Designing a nanobody against an Acinetobacter alpha/beta hydrolase

The target is an alpha/beta hydrolase from an unclassified Acinetobacter, and the sequence used may be just one domain of the protein. The site is a helical surface bordered by loops and a strand. The binder is a nanobody (VHH) of 113 residues. All structures and binding effects here are predictions from computer models, not measurements.

Target sequence: MPWIQKNAPAKVDSKKTVLLGSSLGGLSSAYLALENPNQISHVVPLSGSFWWQNAPTDLPNGMSKIIRDKTSQPKQHWFITANSYESSRNNNELSILETSPIVAADLKSKGHDVHYQSYIGGHSYAVWQVALQDALKHFFVHK

Starting binder sequence: EVQLVESGGGVVQPGGSLRLSCVASRINYRLKIVAWYRQTPGNQRDWLATIVRNGDTFYADSVKGRFTVSRDNAKNTVYLQMNSLRPEDTALYYCRDLVRLYWGQGTLVTVSS

Residues are numbered sequentially along each chain, not by an antibody numbering scheme. In the starting model, the binder's CDR2 lies against the target helix bearing P101, I102, A105 and K108. CDR1 reaches target P60, while CDR3 and nearby framework residues meet the target loop from N91 to L94. Every mutation is in the binder, and each design is made from, and compared with, the best design so far.

1. Q: Binder K32 in CDR1 has no lasting contact with the target, while L98 in CDR3 rests against target L94 and I102. Is K32Y+L98M predicted to strengthen or weaken binding? A: It is predicted to weaken it. The model cannot place this variant reliably, so its contacts are unknown. Flexible methionine may fit the hydrophobic patch less well than branched leucine, but the tyrosine could equally be responsible. Neither mutation is kept.

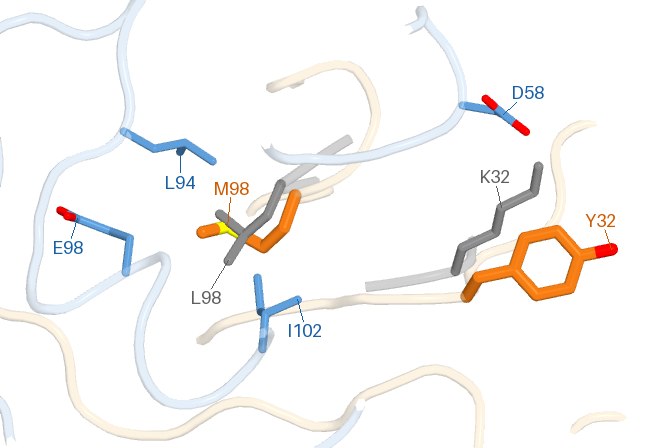
Binder mutations K32Y+L98M are shown with target D58, L94, E98 and I102, with old side chains in gray, new ones in orange and target residues in blue. In every panel, a dashed line is a polar contact in that particular model; the text follows the consensus of the predictions, so the two can differ.

2. Q: Binder F58 in CDR2 lays its ring against target P101, A105 and Y116. Is F58I favourable or unfavourable for binding? A: Unfavourable, by prediction. No dependable binding arrangement emerges. Isoleucine is still hydrophobic but is smaller and differently shaped, and with the binder's other residues as they stand, it may not make up for the ring. F58 stays.

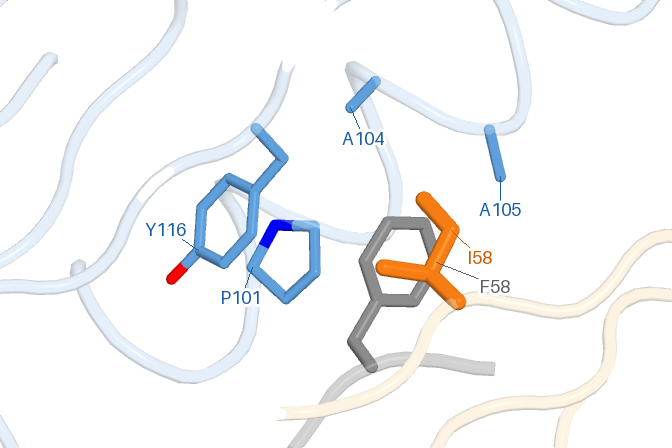
Binder mutation F58I is shown with target P101, A104, A105 and Y116.

3. Q: Binder V52 in CDR2 sits against I102 and A105 on the target helix. How would you characterise the impact of V52W on the bound state? A: The bound state is predicted to be destabilised. The model finds no convincing way to dock the variant. Valine already reaches the helix, so a large indole probably has too little room there. V52 stays.

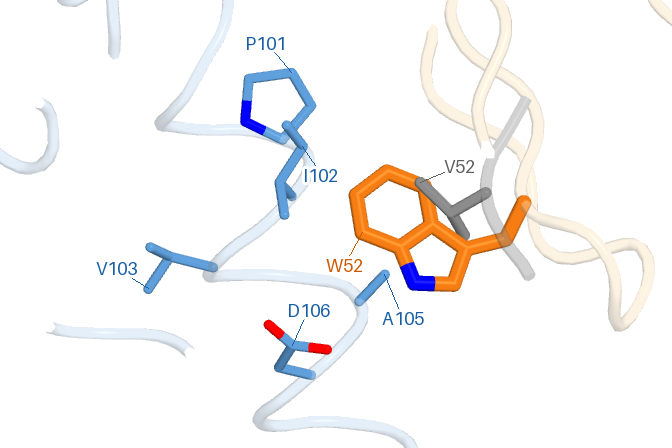
Binder mutation V52W is shown with target P101, I102, V103, A105 and D106.

4. Q: Binder V52 touches target I102 and A105, and V99 in CDR3 leans on target D58. Does V52L+V99T undermine what the best design so far does well? A: Yes, it is predicted to undermine it. The variant's position on the target is uncertain. Leucine may crowd the helix, as suspected for tryptophan, while threonine puts a hydroxyl in place of a methyl group. Their effects cannot be separated, and both are dropped.

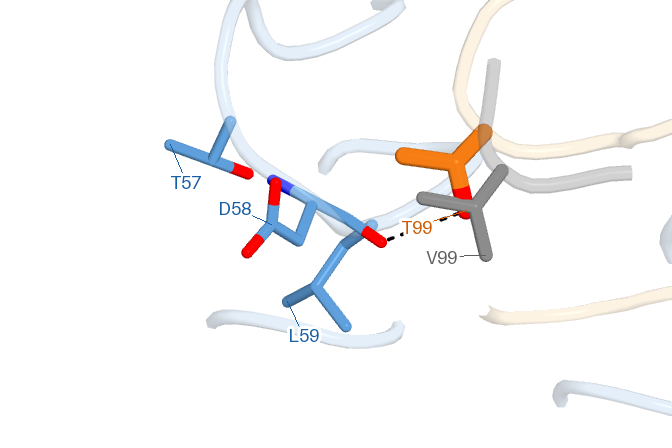
Binder mutation V99T is shown with target T57, D58 and L59.

5. Q: Binder R96 in CDR3 hydrogen-bonds to the backbone of target N91 and E93. What happens to binding when the binder carries R96S? A: Predicted binding probably deteriorates. The modelled complex is too uncertain to show new contacts. Arginine's long side chain can deliver hydrogen-bond donors to backbone carbonyls, and serine is likely too short to reach this loop. R96 stays.

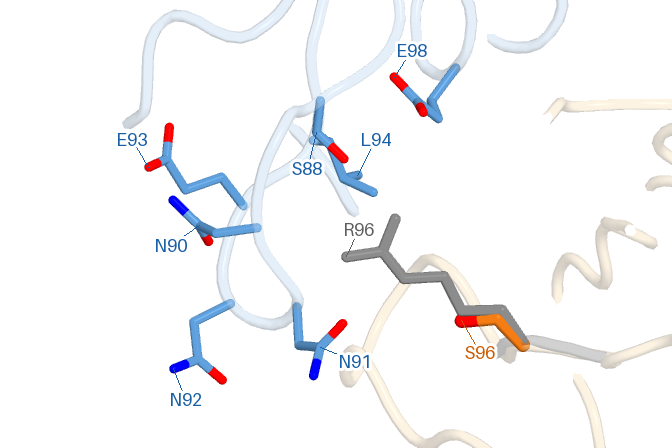
Binder mutation R96S, with the variant laid onto the earlier design's pose, is shown with target S88, N90, N91, N92, E93, L94 and E98.

6. Q: Binder N28 in CDR1 makes no consistent contact with the target. Does N28T give a better, worse or equivalent binder? A: A roughly equivalent one, as computed. Threonine also stays clear of the target, so exchanging these small polar residues probably leaves the interface alone. The mutation is not carried forward.

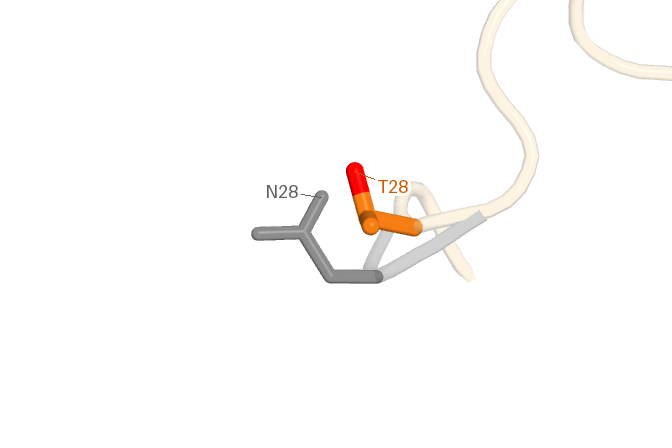
Binder mutation N28T is shown, with no target residue close enough to be drawn.

7. Q: Binder N54 in CDR2 only grazes target A105 and S109. Is N54S predicted to strengthen or weaken binding? A: It is predicted to strengthen it. Serine makes no persistent contact with the target, so the contacts do not explain the gain. A shorter side chain might let CDR2 settle more easily beside the helix, but that is conjecture. The N54S variant becomes the best design so far.

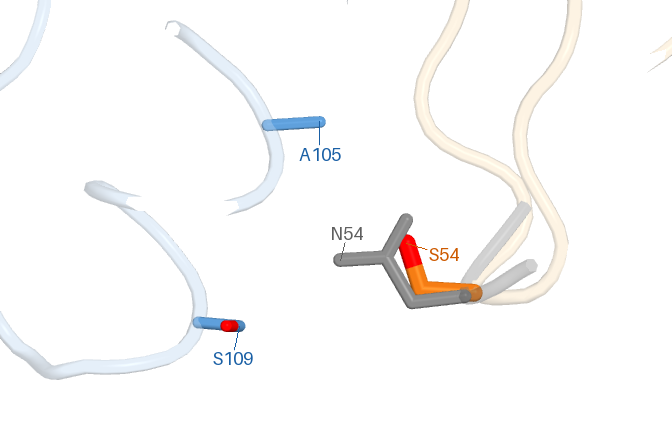
Binder mutation N54S is shown with target A105 and S109.

8. Q: In the binder's CDR1, I33 rests on target P60 and I102, while V34 does not engage the target. Is I33W+V34I favourable or unfavourable for binding? A: Favourable, by prediction. W33 keeps P60 and I102 and extends to target L59, while I34 remains out of contact. Relative to design 7, binder V52 also gains contact with target I102, and binder V99 with target P60. The broad indole plausibly covers more of this hydrophobic patch, although I34 may help indirectly and neither mutation is tried alone. Both join N54S in the best design so far.

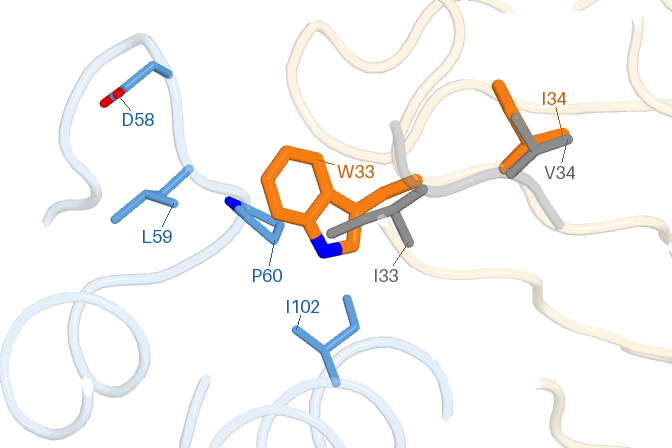
Binder mutations I33W+V34I are shown with target D58, L59, P60 and I102.

9. Q: Binder D56 in CDR2 forms a salt bridge with target K108. How would you characterise the impact of D56N on the bound state? A: The bound state is predicted to be destabilised. N56 merely brushes target A105 and K108, and the salt bridge is gone. Asparagine is close to aspartate in size and shape, which points to the lost negative charge as the likely cause. D56 stays.

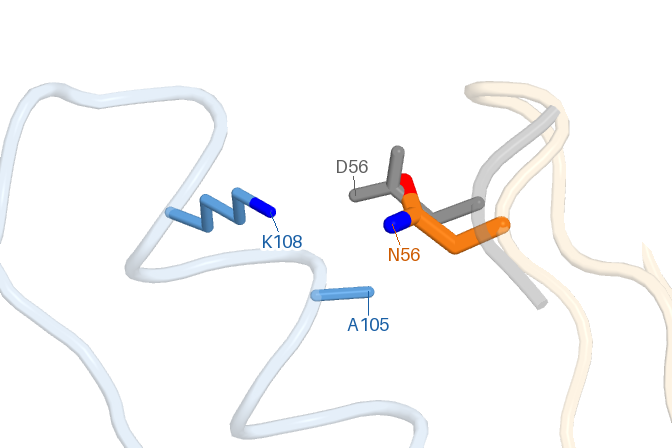
Binder mutation D56N is shown with target A105 and K108.

10. Q: Binder F58 now covers target P101, A104, A105 and Y116. Does F58H undermine what the best design so far does well? A: Yes, it is predicted to undermine it severely. H58 holds on to P101 alone. Elsewhere, binder R96 loses a salt bridge it has been making with target E98, and binder L98 parts from target I102. A polar imidazole probably suits this largely nonpolar surface poorly, and the disturbance appears to spread to CDR3. The mutation is dropped.

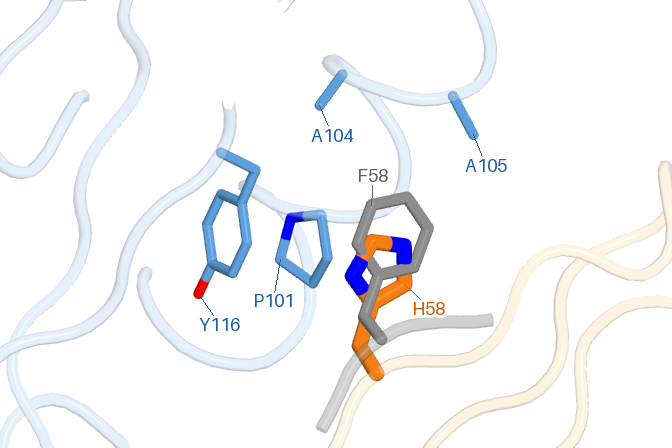
Binder mutation F58H is shown with target P101, A104, A105 and Y116.

11. Q: Binder D56 pairs with target K108, and binder L98 nestles against target L94 and I102. What happens to binding when the binder carries D56Y+L98N? A: Predicted binding probably deteriorates, and by a lot. No trustworthy complex is obtained. Tyrosine removes the charge facing the lysine, and asparagine sets a polar amide against hydrophobic side chains. Either could be costly, and their shares are unknown. Neither is kept.

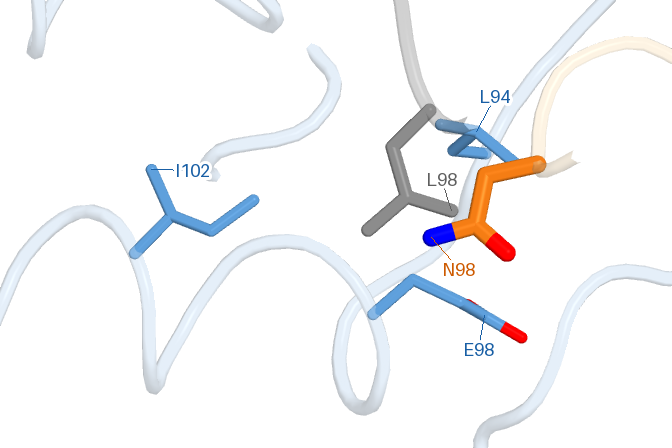
Binder mutation L98N is shown with target L94, E98 and I102.

12. Q: In the binder's CDR2, D56 makes its salt bridge to target K108, and Y59 lightly touches target S118. Does D56S+Y59H give a better, worse or equivalent binder? A: A worse one, as computed. S56 only skims target A105, H59 has no stable contact, and binder L98 loses target I102. The result fits the loss of charge seen with D56N, though Y59H may contribute too. Both are dropped.

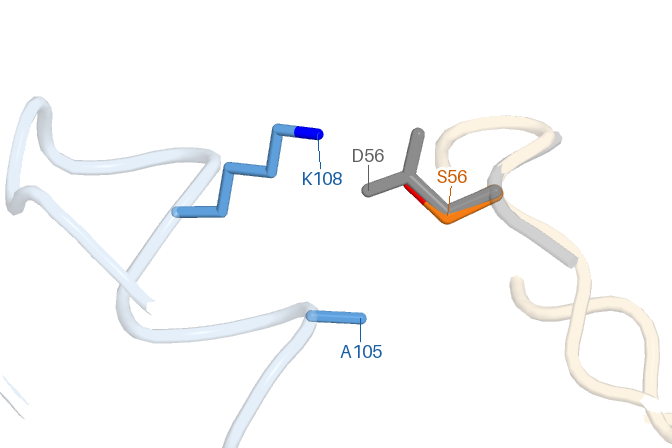
Binder mutation D56S is shown with target A105 and K108.

13. Q: Binder V52 still lies against target I102 and A105. Is V52F predicted to strengthen or weaken binding? A: It is predicted to weaken it greatly. The model cannot settle on a bound position. Every larger side chain tried here has fared worse, tryptophan and phenylalanine alone and leucine alongside another mutation, which suggests a tight space against the helix. V52 stays.

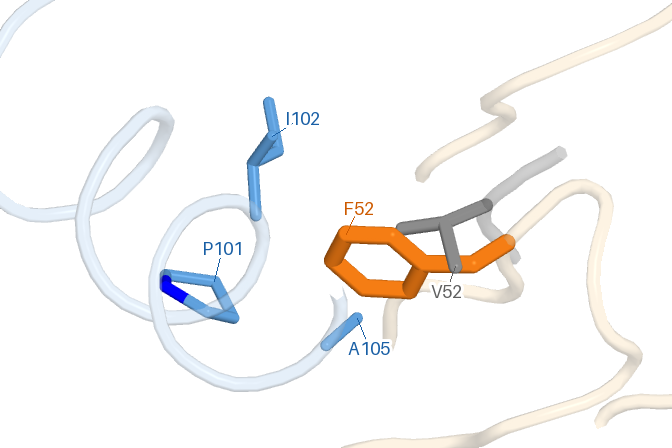
Binder mutation V52F is shown with target P101, I102 and A105.

14. Q: Binder F58 contacts target P101, A104, A105 and Y116, in a binder that now carries I33W+V34I+N54S. Is F58I favourable or unfavourable for binding here? A: Favourable, by prediction. I58 keeps the ring's partners and adds target K108. Binder W33 gains a hydrogen bond to target D106 but leaves I102, and framework W47 moves from target L97 to P101 and Y116. Binder Y37 loses its hydrogen bond to target E98. The compact hydrophobic side chain seems to let the binder reseat itself. The same mutation fares worse in design 2, so its value apparently depends on the mutations adopted since, perhaps W33 with its new hydrogen bond. F58I joins the best design so far.

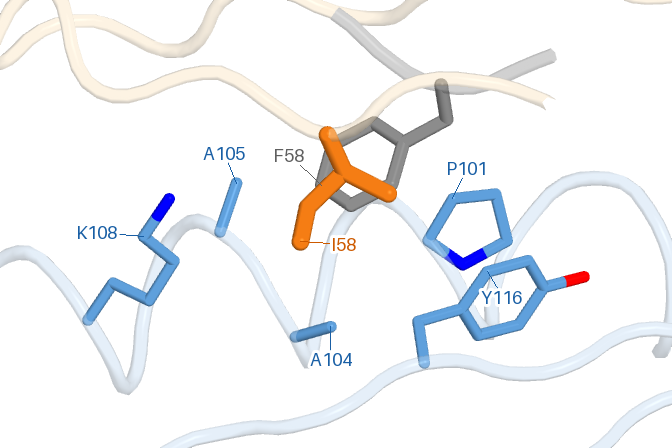
Binder mutation F58I is shown with target P101, A104, A105, K108 and Y116.

15. Q: Binder I58 fits against target P101, A104, A105, K108 and Y116, and binder L98 against target I102. How would you characterise the impact of I58M+L98M on the bound state? A: The bound state is predicted to be strongly destabilised. The variant cannot be positioned with any certainty. Both mutations trade a branched side chain for a longer, more flexible one, which may define the fit less well. L98M also appears in design 1, but never alone, so it cannot be singled out. Neither is kept.

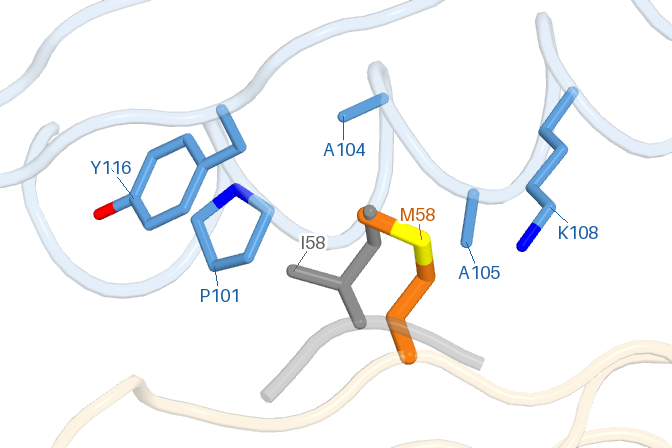
Binder mutation I58M is shown with target P101, A104, A105, K108 and Y116.

The best design overall is design 14, which carries I33W+V34I+N54S+F58I. It is predicted to bind far better than the starting nanobody, and confidence in its modelled interface is moderate.

Final binder sequence: EVQLVESGGGVVQPGGSLRLSCVASRINYRLKWIAWYRQTPGNQRDWLATIVRSGDTIYADSVKGRFTVSRDNAKNTVYLQMNSLRPEDTALYYCRDLVRLYWGQGTLVTVSS

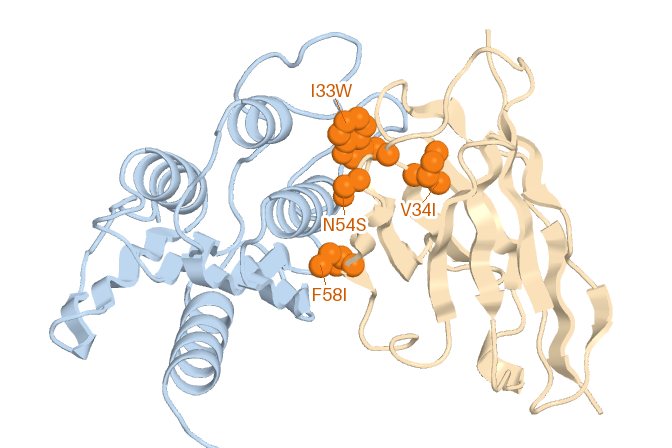
The whole final complex is shown with the target in pale blue, the binder in pale orange and the side chains that differ from the start as orange spheres.

What does this target want from a binder? The predictions favor close-fitting hydrophobic side chains along its helix. Binder I58 and W47 share target P101 and Y116, V52 meets target A105 and D106, and T50 and L98 cover target I102. Position 52 does best with small valine. Position 58 does best with isoleucine, but only once the other adopted mutations are present. Position 33, changed together with V34I, has room for a tryptophan that spans target L59 and P60 and hydrogen-bonds to D106.

Around that core, the predictions favor arginine at binder position 96, which hydrogen-bonds to the backbone of target N91, with binder L101 and W103 engaging the same loop. They also favor aspartate at 56 beside target K108, although the final model shows close contact there rather than a salt bridge. Hydrogen bonds from the backbone of binder T57 to target K108 and from binder D61 to target Q117 add support, and serine is preferred at binder position 54 for reasons the contacts leave unclear.

The predictions argue against bulk at binder position 52, histidine at 58, a neutral residue at 56 and shortening R96 to serine. Replacing L98 also looks risky, though that evidence comes only from paired mutations. A mutation rejected early can be worth trying again once the rest of the interface has changed.